# Nanobody substitutions against 7,8-dihydroneopterin aldolase

The target is 7,8-dihydroneopterin aldolase from Rhodobium.

Target sequence: MADRIVLKNIVVHAFHGVHAEEARLGQRFEFDVACVTDTRDAGTSDDYSRALCYESLFRTVEDVATGSRYHLLEALAETVAARILERFETVSAVDITVRKPQAPIAGMFDFVAVEIFRERQ

Starting nanobody, numbered sequentially: QVQLQESGGGLVQAGGSLRLSCAASGNTFGIWYMGWYRQAPGKERELVAGIYLKGDSGYADSVKGRFTISRDNAKNTVYLQMNSLKPEDTAVYYCAVSALVPGRPYESEEYWGQGTQVTVSS

The predicted pose of the binder on its target:
């Protein structure tokens, strides 16, 4: 199994969705991000400057989630994955989960989610 | 096919409190959003607060910190607790719900109550 840097449960208030109510009120969205990257150099040197900056990774997700409005969780997830691969050269692949706890379904459940895996091309 | 009944309006002095209730009846399967709106004389109707089926909620800036929306899903009822009322809160308050259209998950039908008057005197 390759090394990974993981951010779990990044919480963003955003306005994604197809319904007018969602665009007006917004809701909680949750992101899990796992970046495949070699951590050995940072780990053996204890040199922060050699590590994938998880603050920059967090900011990247937050910027995508709040910078535009998407109708589909799939589109949001694709955009997050593409932006991470674009900004972080040392990341060879990324796992993205986007959760929508308040998805407009008349029933009780924890959340609807989209899970994707994307490799650098 | 959804009927809404508001209650709890009235006359109150500035600084006072009121609690509005709105009960939904009829074909309530599919309701995923309930909200409170208000319209003052000569003004457009505006959102006051909204709440999703699972409890996440939002408020207009003018009422944040003073009003609280809640819902009881077993009773299909939404509430608006209005504290620290001001004369500018005077309006007709409307309950509204959005229900999913069977077979069309991206479409909702909107249902409105008849409204209840809230008057805040100085």
């Amino acid at each position: 199994m390759a090394d990974r840097i993981v951010l779990k449960n990044i919480v963003v208030h955003a306005f994604h969705g197809v319904h007018a109510e969602e665009a007006r009120l917004g809701q909680r969205f949750e992101f899990d991000v796992a970046c495949v990257t070699d951590t050995r150099d940072a780990g053996t040197s204890d040199d922060y400057s050699r590590a994938l900056c998880y603050e920059s990774l967090f900011r990247t997700v937050e910027d995508v989630a709040t910078g535009s409005r998407y109708h589909l969780l799939e589109a949001l997830a694709e955009t997050v994955a593409a932006r991470i691969l674009e900004r972080f050269e040392t990341v060879s692949a990324v796992d993205i989960t986007v959760r929508k706890p308040q998805a407009p379904i008349a029933g009780m459940f924890d959340f609807v989610a989209v899970e994707i895996f994307r490799e650098r091309q | 096919q959804v009927q809404l009944q508001e209650s709890g309006g009235g006359l109150v002095q500035a600084g006072g409190s009121l609690r509005l209730s709105c009960a939904a009846s009829g074909n309530t399967f599919g309701i995923w959003y309930m909200g409170w709106y208000r319209q003052a004389p000569g003004k457009e109707r505006e959102l006051v607060a909204g709440i999703y089926l699972k409890g996440d909620s939002g408020y207009a800036d003018s009422v944040k910190g003073r009003f609280t929306i809640s819902r009881d899903n077993a009773k299909n009822t939404v509430y608006l607790q209005m504290n620290s009322l001001k004369p500018e809160d005077t309006a007709v308050y409307y309950c509204a719900v959005s229900a999913l259209v069977p077979g069309r998950p991206y479409e909702s039908e909107e249902y409105w109550g008849q409204g209840t008057q809230v008057t805040v005197s100085s």

All structures and binding outcomes here are computed predictions, not measurements.

## G58I

What would you expect G58I, in CDR2, to do to binding? Probably weaken it greatly. The glycine only grazes target L25, and with isoleucine the complex cannot be modelled reliably. There may be no room for a bulky, branched side chain. The starting design remains the reference.

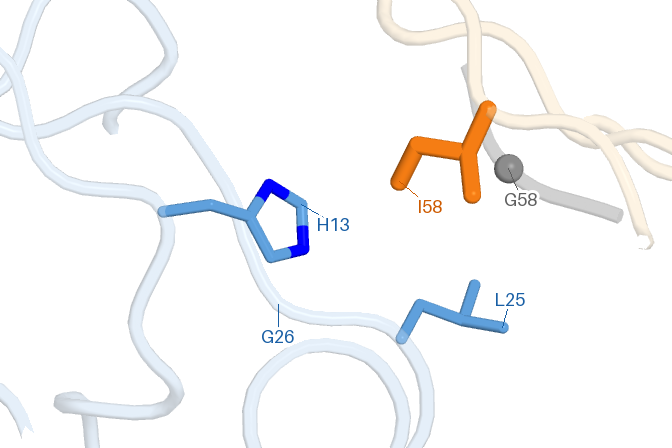
G58I near target H13, L25 and G26, with the old side chain gray, the new one orange and target residues blue. In every panel, a dashed line is a polar contact in that particular model; only those that persist from model to model count as bonds in the text.

## W32F, Y33F and L100P

Do W32F and Y33F in CDR1, with L100P in CDR3, damage the interface? Yes, binding likely suffers badly. In the reference, W32 lies against target H19, E21, E22 and P104, Y33 against E21, and L100 against I105. The mutant has no dependable placement, so blame cannot be apportioned, and all three are dropped.

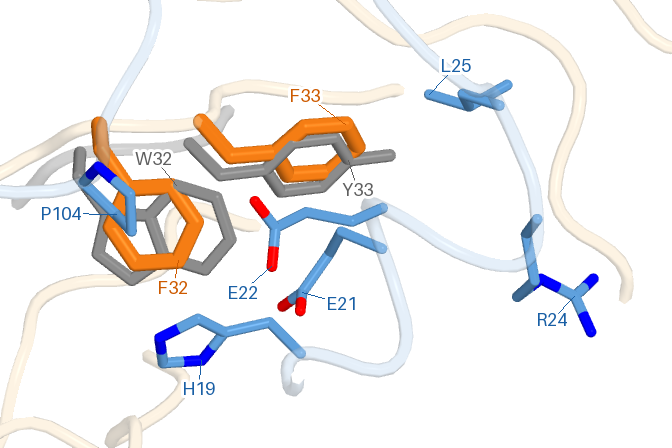
W32F and Y33F with target H19, E21, E22, R24, L25 and P104.

## D56E

How does D56E, in CDR2, affect the favourability of binding? It is predicted to go up. Glutamate keeps aspartate's hydrogen bond to the target's R28 backbone and its contact with Q102, and also settles against Q27 and R28. The extra reach plausibly improves the fit. This mutant becomes the reference.

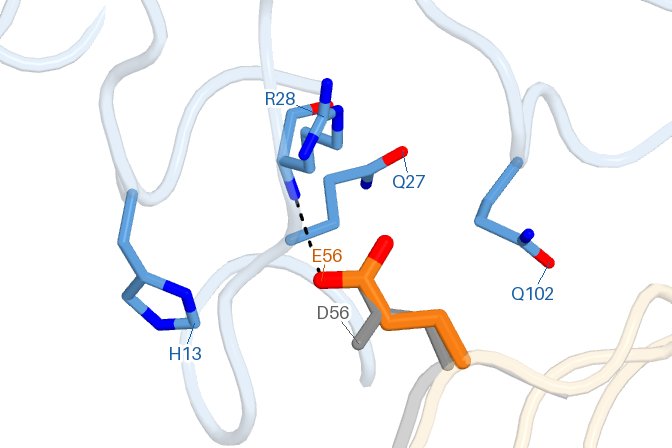
D56E with target H13, Q27, R28 and Q102.

## E107L

What should E107L, in CDR3, do to binding strength? Probably next to nothing. Glutamate and leucine both merely brush target H19, so trading charge for a hydrophobic group seems to matter little here. E107 stays.

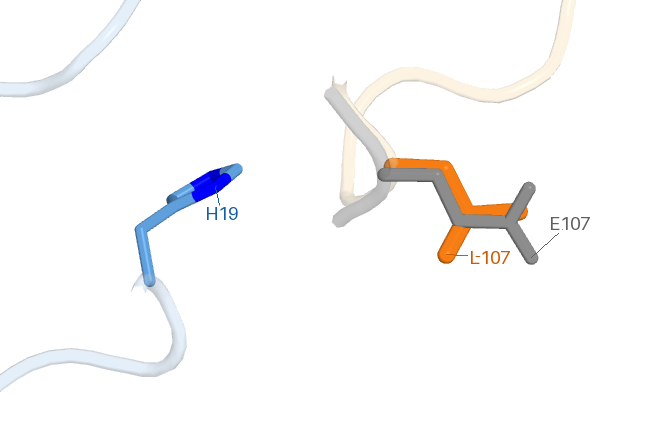
E107L beside target H19.

## K54R

Does K54R, in CDR2, harm the interface? No, it likely benefits binding. Lysine hydrogen-bonds to the target backbone at P101, F109 and D110. Arginine keeps P101 and exchanges the others for A103, I105 and G107, while retaining the main-chain bond to Q102 and contact with M108 and F109. Binder L53 also reaches M108. Arginine's broad guanidinium group seems well suited to donating hydrogen bonds around this loop. R54 joins the reference.

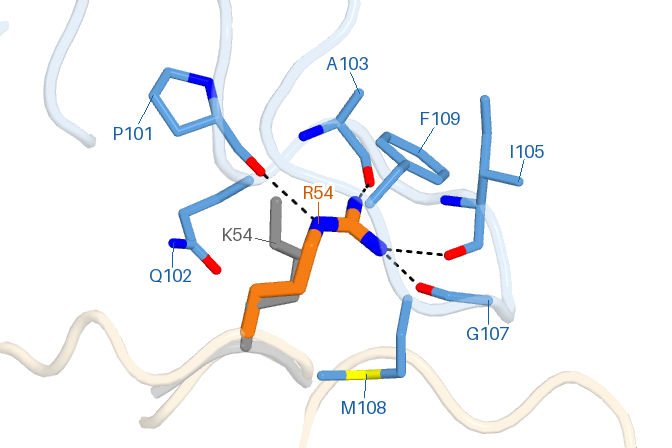
K54R with target P101, Q102, A103, I105, G107, M108 and F109.

## Y52F, L53Y and E56N

How does binding respond to Y52F, L53Y and E56N together in CDR2? Its predicted favourability rises. Lacking the hydroxyl, F52 gives up a hydrogen bond to the target's G26 backbone and contact with Q102, but keeps L25 and Q27 and gains E21 and E22. N56 takes over the G26 bond, releases R28 and adds a main-chain bond to Q102. Y53 covers target A106, G107 and M108, as leucine did.

Elsewhere, binder W32 replaces L100 against target I105, and framework L47 meets target R24. No single substitution can be credited, and all three enter the reference.

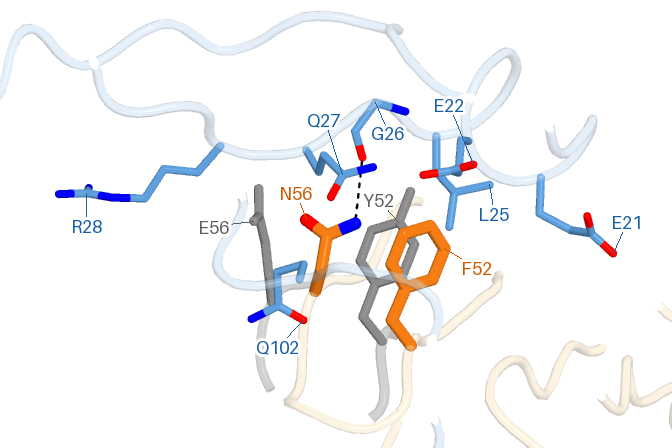
Y52F and E56N with target E21, E22, L25, G26, Q27, R28 and Q102.

## I31M, R54H and S108T

What would you expect from I31M, R54H and S108T, one in each CDR? Probably weaker binding. The shorter H54 keeps bonds to target Q102 and G107 but loses those to P101, A103 and I105. T108 lacks serine's hydrogen bond to target H19, while M31, like isoleucine, hardly meets A106. Binder W32 and Y53 also lose target I105 and M108, respectively. The missing hydrogen bonds are a plausible cause, though no substitution is isolated. The reference stands.

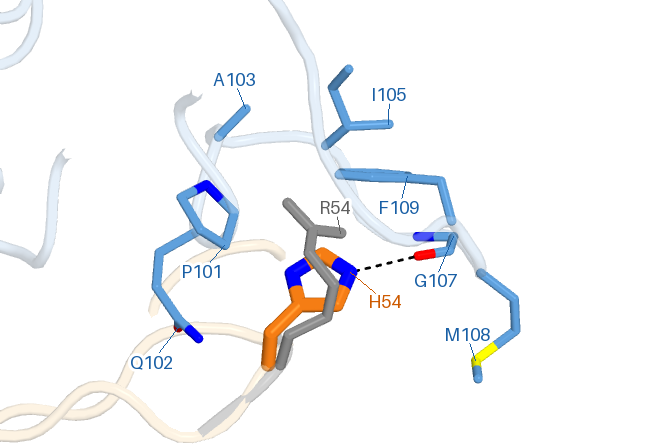
R54H with target P101, Q102, A103, I105, G107, M108 and F109.

## W32I

Does W32I damage the interface? Yes, the predicted damage is severe. Tryptophan spans target H19, E21, P104, I105 and A106, whereas the isoleucine mutant yields no trustworthy complex. Being hydrophobic is apparently not enough without the wide, flat ring. W32 stays.

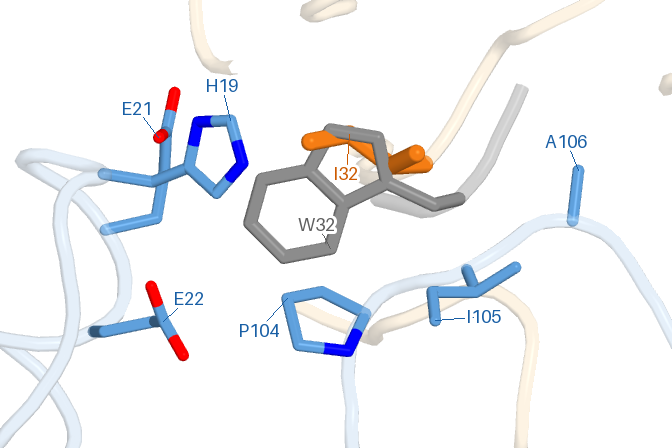
W32I with target H19, E21, E22, P104, I105 and A106.

## G30V

How does G30V, in CDR1, affect the favourability of binding? It is predicted to fall sharply. Valine presses on target A106, which glycine only skims, and binder Y33 gains target L25. However, binder W32 loses target I105, and Y53 loses M108. The added bulk may displace these neighbours, or the loop may need glycine's flexibility. G30 is kept.

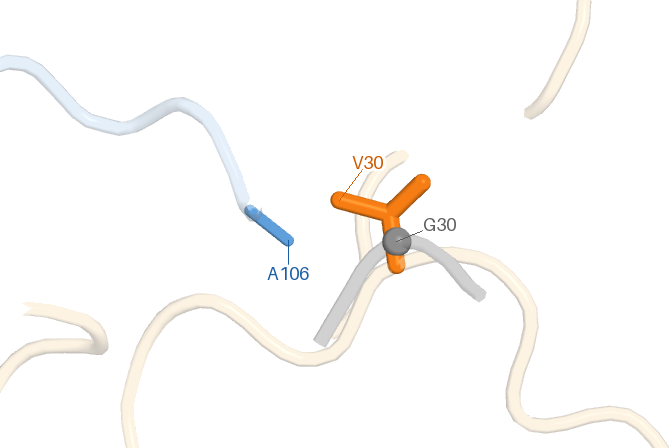
G30V beside target A106.

## W32F

What should W32F alone do to binding strength? Probably reduce it greatly. Phenylalanine still meets target H19, E21 and P104 but misses I105 and A106. Binder R54 shifts its bonds from target Q102 and A103 to F109 and D110, and F52 loses Q27. As with isoleucine, a smaller side chain seems unable to bridge this site. The reference keeps tryptophan.

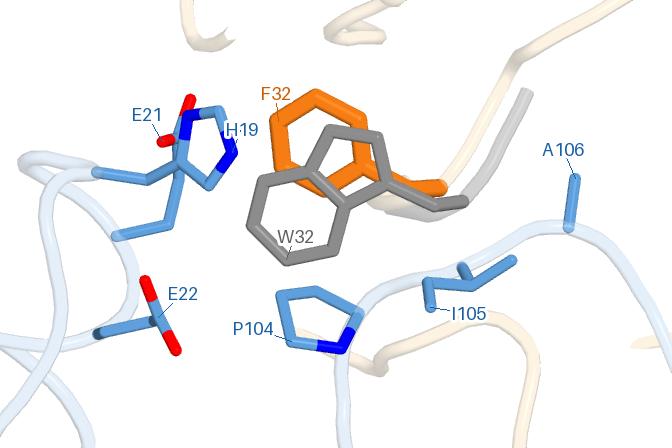
W32F with target H19, E21, E22, P104, I105 and A106.

## R54Y

Does R54Y hurt the interface? Yes, binding likely suffers heavily. Tyrosine lies along target G107, M108 and F109 and bonds to their backbone, but abandons P101, Q102, A103 and I105. Binder W32 and Y53 again lose target I105 and M108. Lysine, histidine and tyrosine all miss the bonds to A103 and I105, which suggests why arginine fares better. R54 stays.

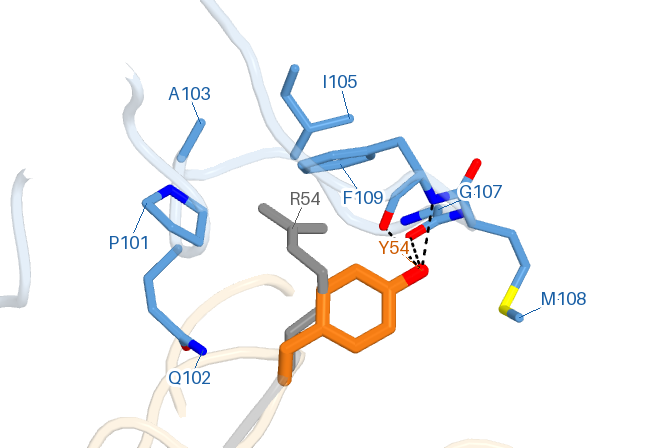
R54Y with target P101, Q102, A103, I105, G107, M108 and F109.

## Y33R

How is the favourability of binding affected by Y33R? The prediction is a steep drop. Tyrosine rests against target E21, and arginine adds a salt bridge to it. Binder Y37 also gains a bond to E21, but S98 loses its own and W32 loses contact with that residue. The new charge pair may disrupt an arrangement worth more than it supplies. Y33 is retained.

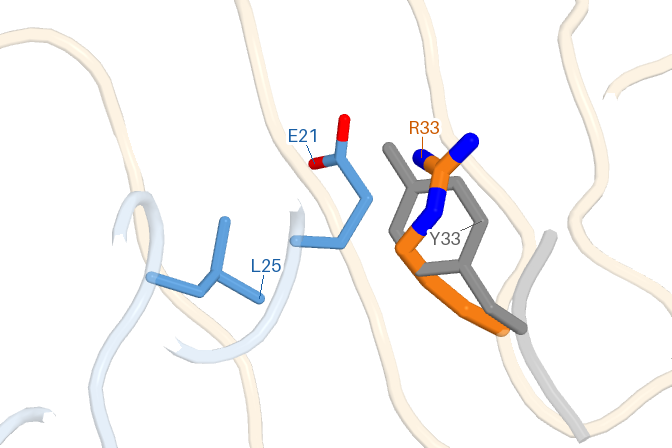
Y33R with target E21 and L25.

## I31L, G50A and G58A

What would you expect I31L in CDR1, with G50A and G58A in CDR2, to do to binding? Probably weaken it. L31 and A50 remain marginal to target A106 and L25, respectively, while A58 and binder Y33 now lean on L25. Meanwhile binder W32 loses target I105, L47 loses R24 and F52 loses E21. Crowding near L25 could be responsible, but the substitutions are not separated here. None is kept.

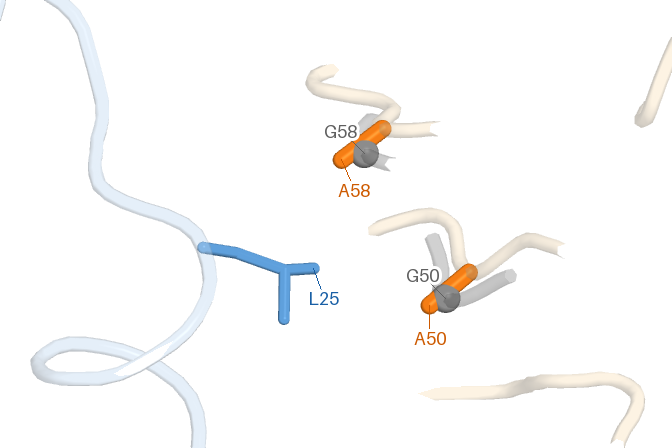
G58A and G50A beside target L25.

## Y33K, Y53R and G58Q

Do Y33K, Y53R and G58Q damage the interface? Yes, binding is expected to suffer greatly. They remove the rings lying against target E21 and A106 to M108, and add bulk near L25. No credible bound arrangement emerges, so there are no new contacts to explain the result. The reference is unchanged.

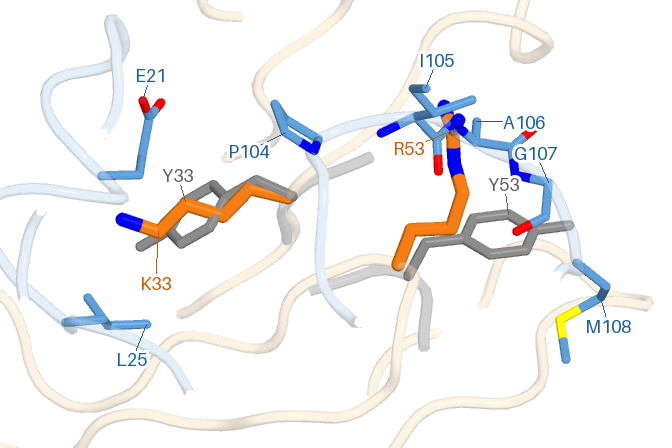
Y53R and Y33K laid onto the reference's pose, with target E21, L25, P104, I105, A106, G107 and M108.

## I31L

How does I31L alone affect the favourability of binding? It is predicted to stay about the same. Either isomer makes only glancing contact with target A106. This suggests that the earlier loss with G50A and G58A owes more to one or both alanines. I31 stays.

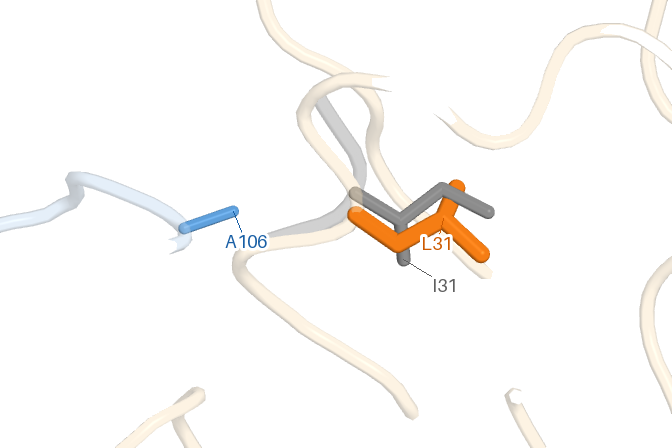
I31L beside target A106.

## F52H

What should F52H do to binding strength? Probably lower it greatly. Phenylalanine sits against target E21, E22, L25 and Q27. Histidine leaves them to hydrogen-bond with Q102 and the A103 backbone, while binder R54 loses its main-chain bond to Q102 and N56 loses Q27. The new polar bonds apparently cannot replace a larger ring against L25 and Q27, which both tyrosine and phenylalanine provide. F52 is kept.

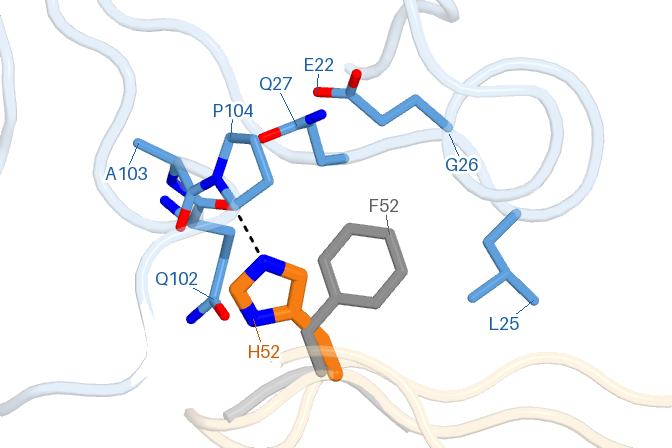
F52H with target E22, L25, G26, Q27, Q102, A103 and P104.

## What the target wants

The best design carries Y52F, L53Y, K54R and D56N, the last by way of glutamate. Its interface is modelled with confidence, and it is predicted to bind far better than the start.

Final sequence: QVQLQESGGGLVQAGGSLRLSCAASGNTFGIWYMGWYRQAPGKERELVAGIFYRGNSGYADSVKGRFTISRDNAKNTVYLQMNSLKPEDTAVYYCAVSALVPGRPYESEEYWGQGTQVTVSS

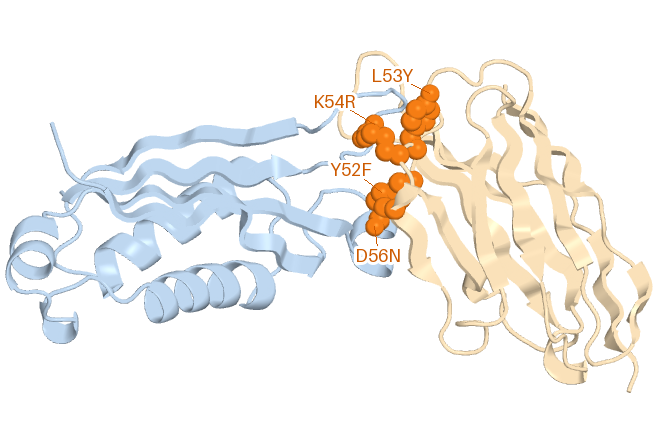
The final complex, with the target pale blue, the binder pale orange and side chains that differ from the start as orange spheres.

The predictions favor an interface carried by CDR1 and CDR2. Tryptophan at binder position 32 bridges target H19 and E21 to the P104 to A106 stretch, and arginine at 54 bonds to that same loop's backbone. Tyrosine at 33 suits target E21, and phenylalanine at 52 suits L25 and Q27. Y53 over target A106 to M108 and N56 bonding to G26 and Q102 are favored as a set with F52. In CDR3, S98 and S108 bond to target E21 and H19, while the peripheral positions 31 and 107 tolerate leucine.

The predictions argue against shrinking W32, putting a ring at 54, arginine at 33 or histidine at 52, and adding bulk at G30 or G58. A new salt bridge, hydrogen bond or hydrophobic contact tends not to pay here when established contacts around it are lost.